# Designing a minibinder against protease inhibitor Inh

The target was the protease inhibitor Inh from Hyphomicrobiales bacteria, and the sequence used may represent one domain of it.

Target sequence: MRTARLPSDRSPCRFLMPLIVLAVFAGAPARAEEPLSSVIADGKPWEMIVVKRKASNILVFRPDGGGTISDSLVSINPTWRAAPGGICIRPRPEEAEKCLQLTRTKAGIEASQNGKTVWVLKR

Starting minibinder, 86 residues: EKVPITLPDGTQKEAEIIKRTVDENGNTILELAEEDGFLYVAVQFPDGSITFQVRKKDDNFTLDAAKLAEALERAQSLYDDIANLQ

Predicted structure:
């Protein structure tokens, strides 16, 4: 009636796991069509113009998903991730992320929602 | 104990925690010195890590309630630039 079902007789699959991991980490060279989020998140400062309140801040996003936004007195540490055609930014760990579309223009990189530019990044 | 801080210009340094206090709202106020002896102030909110970086050495800075209130208000403005998006 009951045969001992080996929970897994797939022990030989260990060799495949390292191969998959290497392929993922060796990941595609994103340079051919580098997303603008990757252009922004190079660990170097951008001037961040907040259009609504006409503020000029400094934004530094890093490849690891961390970053800072600062003015002359204070800084905060948002996190970010890439999104199709844009970037999603989380202001605090317990808060919802907010997503922006990114477009290169003569003014720099514009971040927008619903067709309205909210930030301009200049370098 | 040392912690990384980010200066307003985006550069990162390590700073030693000189003093840690908790204010009436549950915020942790960190007085910091980096390796060169500059003194900075950082605030950690209960829900996450927030860093204020105010240089003390060259600006004759004195930490007081008015300066801290200004820093908290400006940090809230930086948060709102993200949080008030859709």
């Amino acid at each position: 009636m009951r045969t001992a079902r080996l929970p897994s007789d797939r022990s030989p699959c260990r060799f495949l796991m390292p191969l998959i991991v290497l392929a993922v980490f060796a990941g595609a060279p994103a340079r051919a069509e580098e997303p603008l989020s990757s252009v922004i998140a190079d660990g170097k400062p951008w001037e961040m113009i907040v259009v609504k309140r006409k503020a000029s801040n400094i934004l530094v996003f890093r490849p690891d998903g961390g970053g800072t936004i600062s003015d002359s007195l204070v800084s905060i540490n948002p996190t970010w991730r890439a999104a199709p055609g844009g970037i999603c930014i989380r202001p605090r760990p317990e808060e919802a992320e907010k997503c922006l579309q990114l477009t290169r223009t003569k003014a720099g990189i514009e971040a927008s929602q619903n067709g309205k530019t909210v930030w301009v990044l200049k370098r | 104990e040392k912690v990384p801080i980010t200066l307003p210009d985006g550069t990162q340094k390590e700073a030693e925690i000189i003093k840690r206090t908790v204010d009436e709202n549950g915020n942790t106020i960190l007085e910091l010195a980096e390796e060169d002896g500059f003194l900075y102030v950082a605030v950690q909110f209960p829900d996450g890590s927030i860093t204020f970086q105010v240089r003390k050495k060259d600006d004759n800075f004195t930490l007081d309630a008015a300066k801290l209130a200004e820093a908290l208000e400006r940090a809230q403005s930086l948060y709102d630039d993200i949080a008030n998006l859709q």

The site spanned several target strands and their loops. It included a stretch from D71 to P78, nonpolar residues such as V50, I69, I89, L100 and W119, and the basic residues R53, R92 and K98. The starting binder met it mainly with helix 1 and the C-terminal tail.

Every effect described here rests on how a structure prediction model scored the interface, so structures and outcomes alike were computed rather than measured. Each round mutated the best design so far, called the baseline.

## Round 1: D47N

D47N, in a binder loop, was predicted to strengthen binding greatly and became the baseline. The aspartate had only grazed target R92 and E94, and the asparagine grazed R92 alone.

The larger changes lay elsewhere. In binder strand 6, I50 gained a backbone-to-backbone hydrogen bond with target S75, and T51 gained a hydrogen bond to the backbone of target L73. Binder A71 settled against target V74, while binder V54 left target L73. Removing a negative charge near the target's E94 may have eased repulsion and allowed this strand to dock.

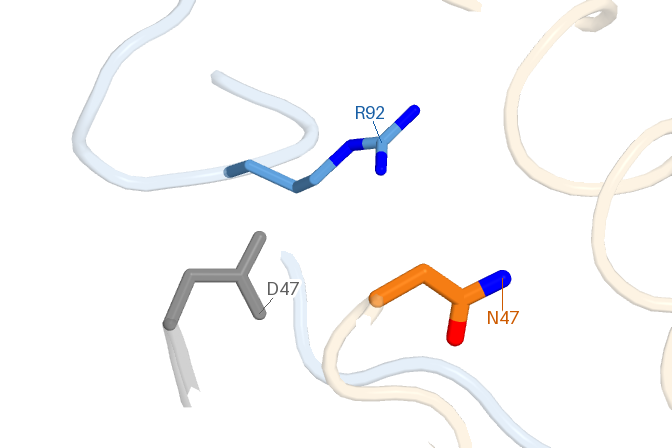
D47N near target R92, with the old binder laid onto the new pose, the old side chain gray, the new one orange and the target residue blue. The close-ups each come from a single predicted structure, whose polar contacts are dashed; the description keeps to bonds found in a majority of the models.

## Round 2: E70D

By the model, E70D in helix 1 made the design less likely to bind, and it was dropped. The glutamate had rested against target L73, which the aspartate hardly reached. Both carry the same charge, so the loss plausibly came from the missing methylene group: the stem of an acidic side chain can provide useful nonpolar contact.

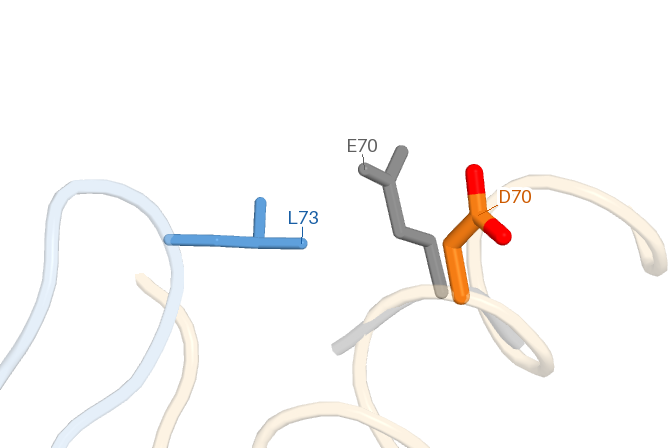
E70D beside target L73.

## Round 3: I82T

The helix 1 mutation I82T was inferior by the score, so isoleucine stayed. It had nestled among target I89, P91, K98 and W119, whereas threonine kept only P91. New hydrogen bonds from binder D81 to target N57 and W119 did not make up the difference. A smaller, more polar side chain probably left this largely hydrophobic pocket underfilled.

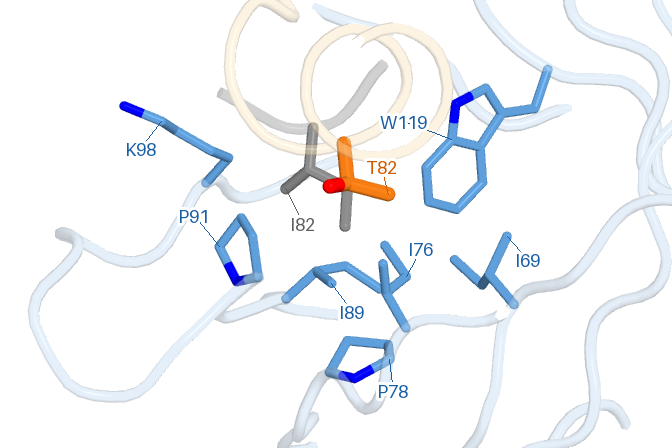
I82T among target I69, I76, P78, I89, P91, K98 and W119.

## Round 4: T51S and E70A

Together, T51S in strand 6 and E70A in helix 1 were predicted to diminish binding, and neither was kept. Serine preserved threonine's hydrogen bond to the backbone of target L73, but alanine lost most of glutamate's contact with that leucine. Binder R74 also lost its hydrogen bond to target S72. The resemblance to E70D suggested that shortening position 70 was costly, although this pair could not separate the two mutations.

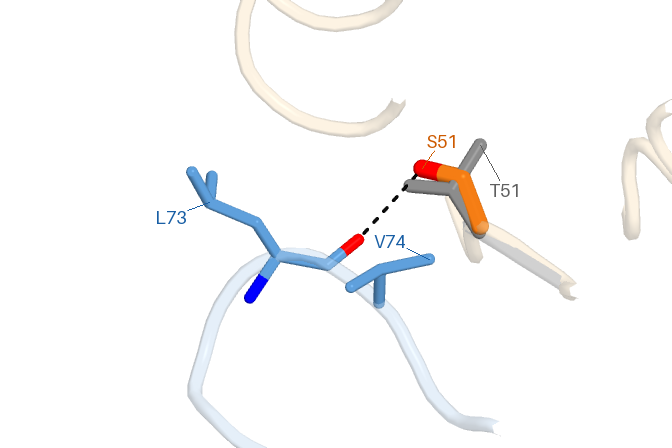
T51S with target L73 and V74.

## Round 5: Q86N

Q86N, at the binder's C-terminus, left predicted binding about the same, and the baseline stood. Asparagine gave up glutamine's packing against target Q113 but retained the backbone hydrogen bond to it. A bond made through the main chain depends little on side-chain length, which may explain the tolerance.

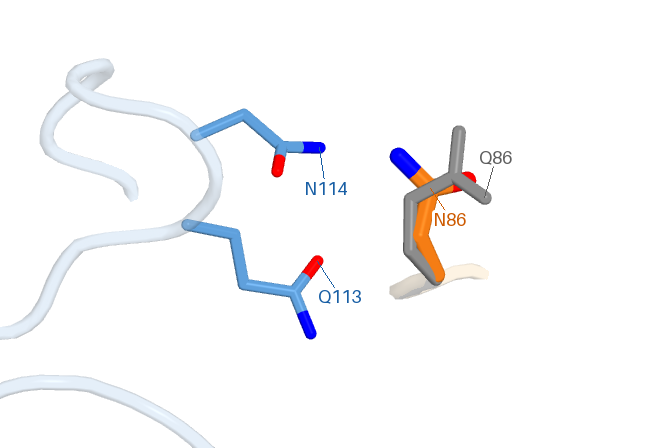
Q86N near target Q113 and N114.

## Round 6: D81W

With D81W in helix 1, the design was far less likely to bind, by the model, and was discarded. The aspartate had lain against target V50 and formed a salt bridge with target R53. The mutant could not be placed reliably, so its contacts were unknown. Tryptophan removes the charge and adds a bulky ring system, and either change could have disrupted the fit.

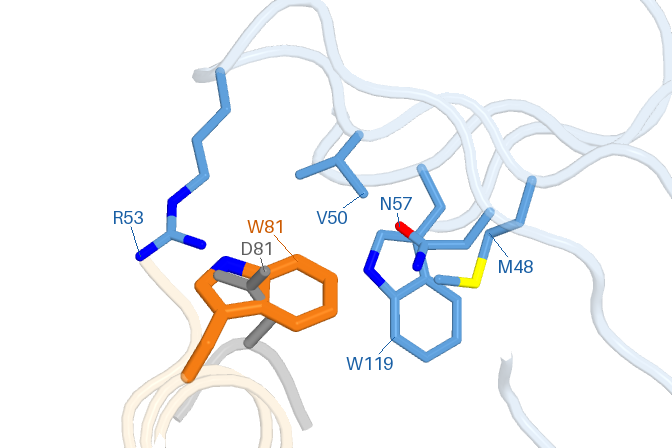
D81W with target M48, V50, R53, N57 and W119.

## Round 7: I50R and T51S

The strand 6 pair I50R and T51S was predicted to weaken binding and was not adopted. Both positions kept their hydrogen bonds, to target S75 and L73 respectively, so the contacts did not explain the decline. Nor could either mutation be blamed alone.

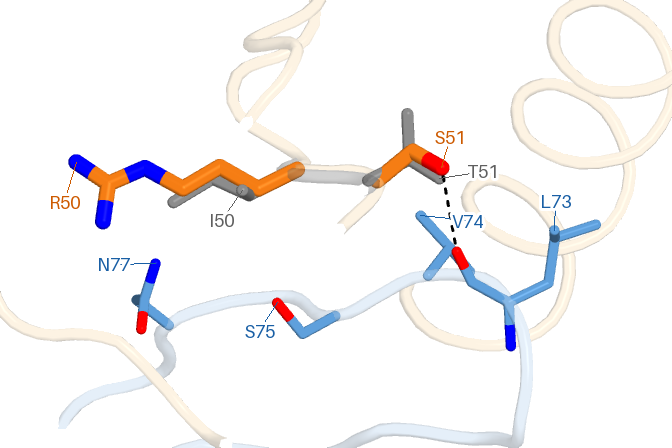
I50R and T51S alongside target L73, V74, S75 and N77.

## Round 8: D81P

D81P was far inferior to the baseline by the score and was rejected. Proline made nonpolar contacts with target M48, V50 and W119, but the aspartate's salt bridge to target R53 was gone. Packing also shifted along the helix, with binder A71 and A75 leaving target V74 and binder I82 leaving target K98.

Proline lacks the backbone NH that helical hydrogen bonding uses, so it may have distorted the helix. Its shared feature with D81W, however, was the loss of negative charge, which pointed to the salt bridge as important.

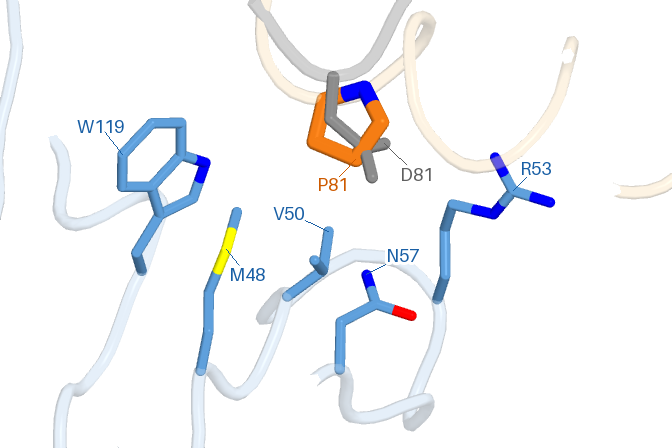
D81P with target M48, V50, R53, N57 and W119.

## Round 9: Y79F

The model found Y79F, in helix 1, about as likely to bind as the baseline, which retained tyrosine. Phenylalanine lay against the same target residues, I76, P91 and R92. Because the two side chains differ only by a hydroxyl group, the aromatic ring appeared to supply the useful contact.

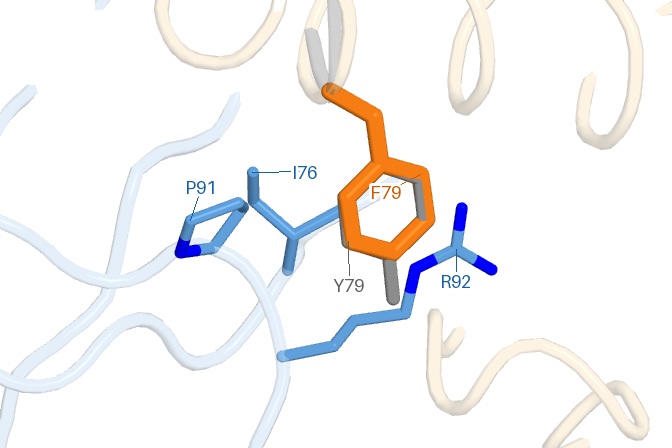
Y79F against target I76, P91 and R92.

## Round 10: L78V

L78V in helix 1 was predicted to weaken binding sharply, so leucine remained. Leucine had covered target I69, S70, V74 and I76. Valine touched a similar set, exchanging S70 for D71, while binder A71 lost contact with target V74.

These modest shifts only partly accounted for so large a drop. Valine is shorter and branches at its beta carbon, so it may have filled the space less well and made a less stable helix.

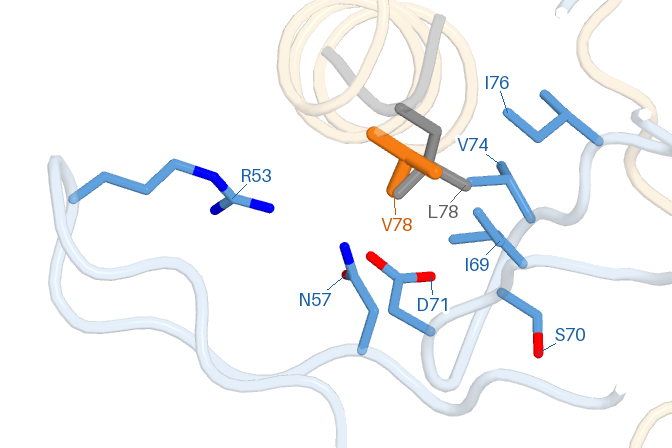
L78V among target I69, S70, D71, V74 and I76.

## Round 11: F52L

F52L in strand 6 was predicted to boost binding and joined D47N in the baseline. Both phenylalanine and leucine merely brushed target L73, leaving the gain unexplained by contacts. The smaller side chain might have adjusted packing within the binder, but that remained conjecture.

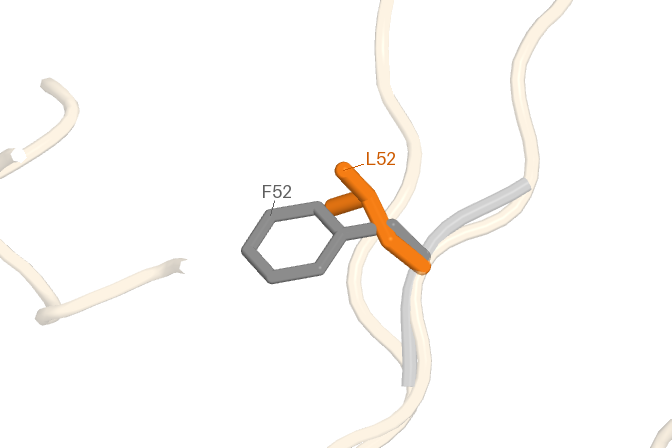
F52L, with no target residue close enough to be drawn.

## Round 12: A42L and I50Q

Combining A42L in strand 5 with I50Q in strand 6 gave a design superior by the score, and both were carried forward. Position 42 had no steady target contact before or after. Glutamine at 50 kept the backbone pairing with target S75 and added hydrogen bonds to that residue's backbone and side chain, as well as to target N77. Elsewhere, binder N47 gained a backbone hydrogen bond to target R92, and binder D81 bonded to target N57.

An amide can both donate and accept hydrogen bonds, which suits this polar patch. That made I50Q a plausible contributor, but an effect of A42L on the binder's fold could not be excluded.

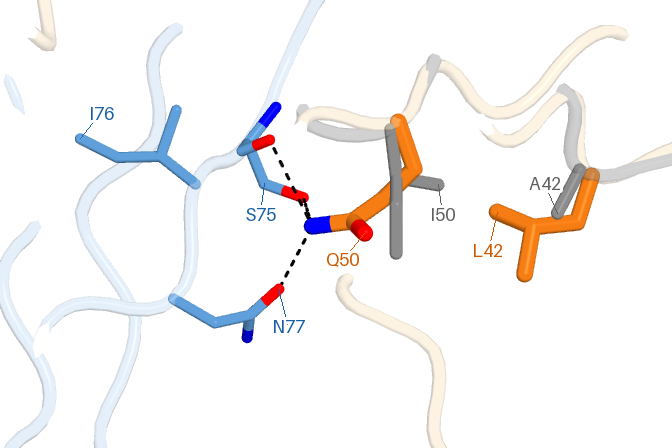
I50Q and A42L, with target S75, I76 and N77.

## Round 13: L78Y

Predicted binding held roughly steady with L78Y, and the baseline kept leucine. Tyrosine stayed against target V74 but traded target I69, S70 and I76 for R53, N57 and D71, hydrogen bonding to the last two. Binder R74 lost its bond to target S72, and binder N47 its bond to target R92. The gains and losses may have balanced. Unlike valine, tyrosine perhaps had enough reach and nonpolar surface to find an alternative fit.

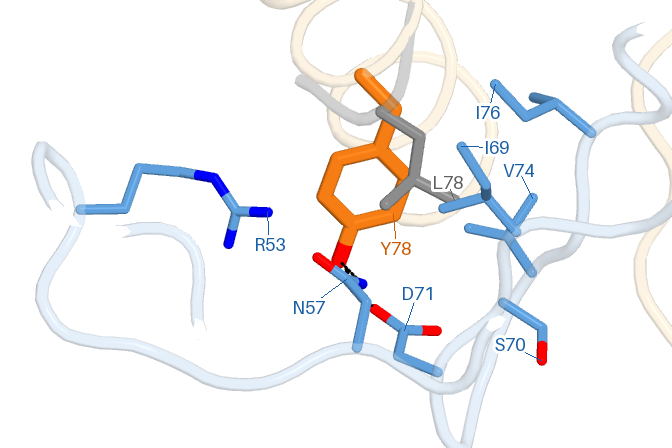
L78Y among target R53, N57, I69, S70, D71, V74 and I76.

## Round 14: Q12R

Q12R in strand 2 was comparable to the baseline by the score and was not retained. Glutamine had touched target V60, whereas arginine lay against target R62, bringing like charges together. The new packing may have offset the repulsion, or this outlying position may simply have mattered little.

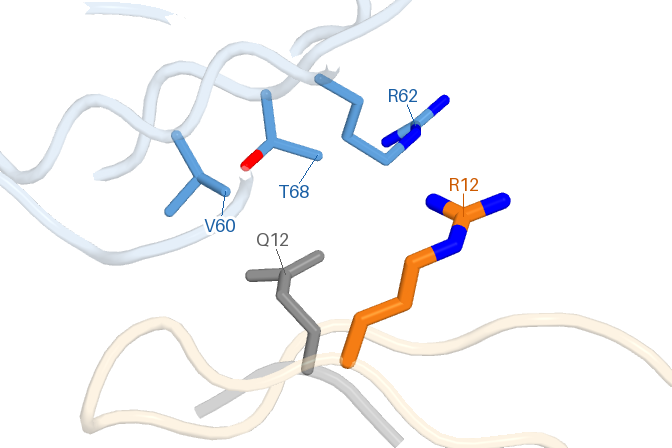
Q12R near target V60, R62 and T68.

## Round 15: S49T and D81S

S49T in strand 6 and D81S in helix 1 were together predicted to diminish binding greatly, and both were dropped. Threonine rested on target I76, which the original serine had only skimmed. At position 81, serine still touched target V50, but an ordinary hydrogen bond replaced the salt bridge to target R53, and the bond to target N57 disappeared. Binder Q50 also lost its side-chain bonds to target N77 and the S75 backbone.

Loss of the charge at 81 fitted the results for tryptophan and proline, although S49T could have shared responsibility.

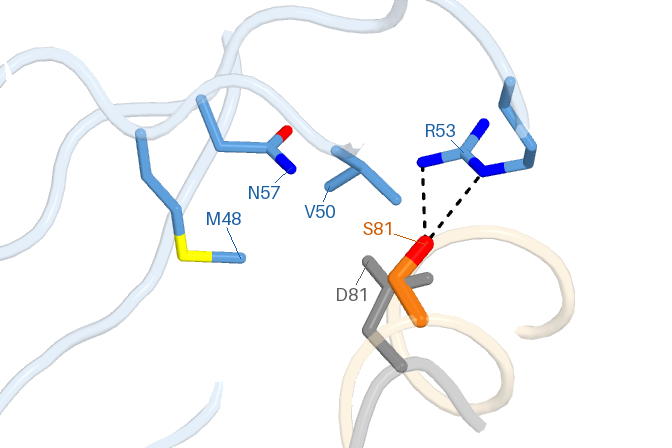
D81S with target M48, V50, R53 and N57.

## Round 16: L78E

By the model, L78E left the design much less likely to bind, and it was set aside. No dependable pose emerged to compare with leucine's contacts at target I69, S70, V74 and I76. Burying a carboxylate on this mostly nonpolar patch would mean stripping away its water, and the target's nearby D71 might also have repelled it.

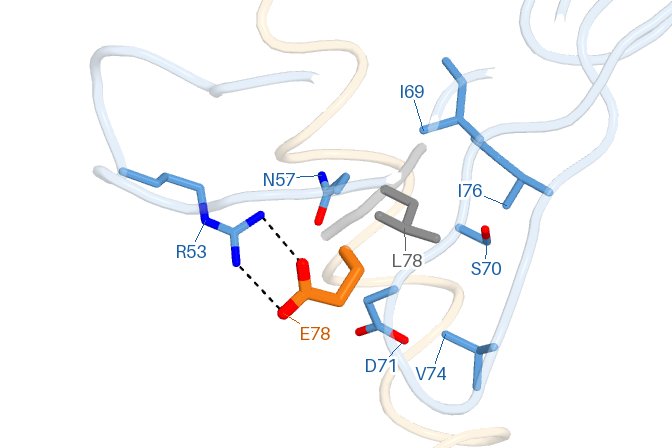
L78E with target R53, N57, I69, S70, D71, V74 and I76.

## Round 17: Q50R

Q50R proved inferior by the score, so glutamine stayed. Arginine preserved the backbone pairing with target S75 but lost the side-chain hydrogen bonds to target S75 and N77. Binder D81 also lost its bond to target N57. This single mutation suggested that a compact amide suited the patch better than a long, charged side chain, consistent with the decline when arginine appeared in round 7.

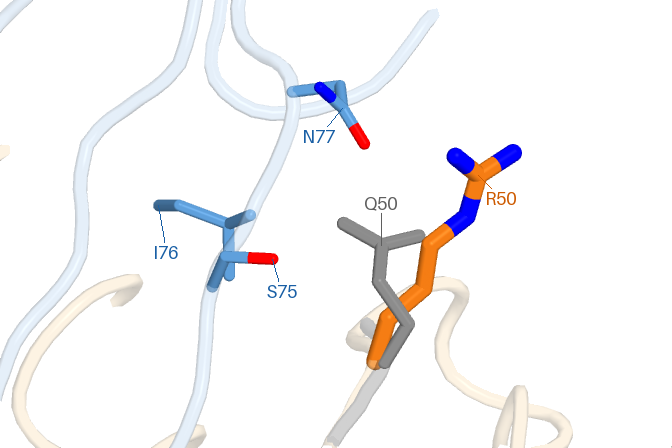
Q50R beside target S75, I76 and N77.

## Round 18: T51S

On its own, T51S made no appreciable difference to predicted binding, and threonine was retained. Serine, which also carries a hydroxyl, maintained the hydrogen bond to the backbone of target L73, though binder A71 and A75 slipped off target V74. This pointed toward E70A and I50R as the harmful mutations in rounds 4 and 7, with the caveat that the baseline had since changed.

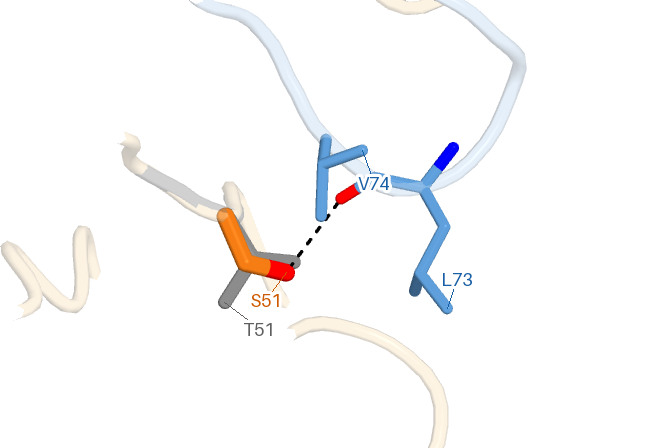
T51S beside target L73 and V74.

## Round 19: Q53H and S77L

With Q53H in strand 6 and S77L in helix 1, the design was about level with the baseline by the score, and neither mutation was adopted. Histidine lost glutamine's faint contact with target L73, while leucine, like serine, scarcely reached target R53. Both positions seemed peripheral. Binder D81 lost its hydrogen bond to target N57, suggesting that this bond mattered less than its salt bridge.

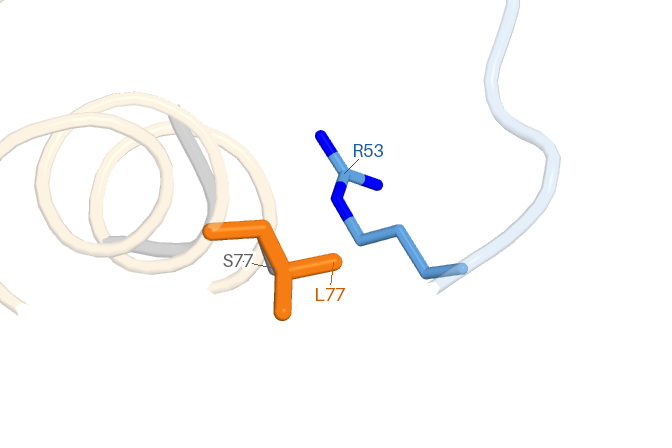
S77L near target R53.

## The final design

The best design was the baseline from round 12, carrying A42L, D47N, I50Q and F52L. By the model, it was far more likely to bind than the starting design, and its interface was predicted with confidence.

Final sequence: EKVPITLPDGTQKEAEIIKRTVDENGNTILELAEEDGFLYVLVQFPNGSQTLQVRKKDDNFTLDAAKLAEALERAQSLYDDIANLQ

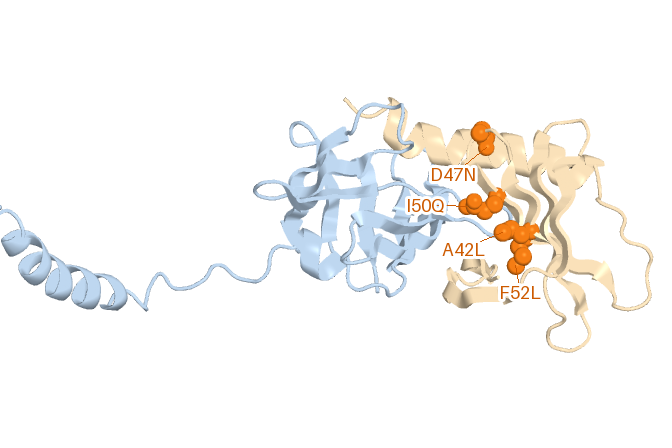
The whole final complex, with the target pale blue, the binder pale orange and the side chains that differ from the start as orange spheres.

## What this target wants from a binder

The predictions favored a helix anchored by binder positions 78, 81 and 82. Position 78 needed a sizeable, uncharged side chain near target V74, with leucine and tyrosine doing about equally well. Aspartate was preferred at 81, opposite target R53, and isoleucine at 82, in the pocket around target I89, P91 and W119. In support, an aromatic ring at 79 covered target I76 and P91, and glutamate at 70 was long enough to reach target L73.

Beside the helix, the predictions favored hydrogen bonds from binder strand 6 to the target's L73–N77 stretch, with glutamine at 50 and a small hydroxyl side chain at 51. They strongly preferred asparagine to aspartate at 47. Leucine at 52 helped for unclear reasons, while leucine at 42 was tested only together with I50Q.

The changes to avoid, by the model, were removing the charge at 81, placing valine or glutamate at 78, making 82 smaller and more polar, shortening 70, and putting arginine at 50.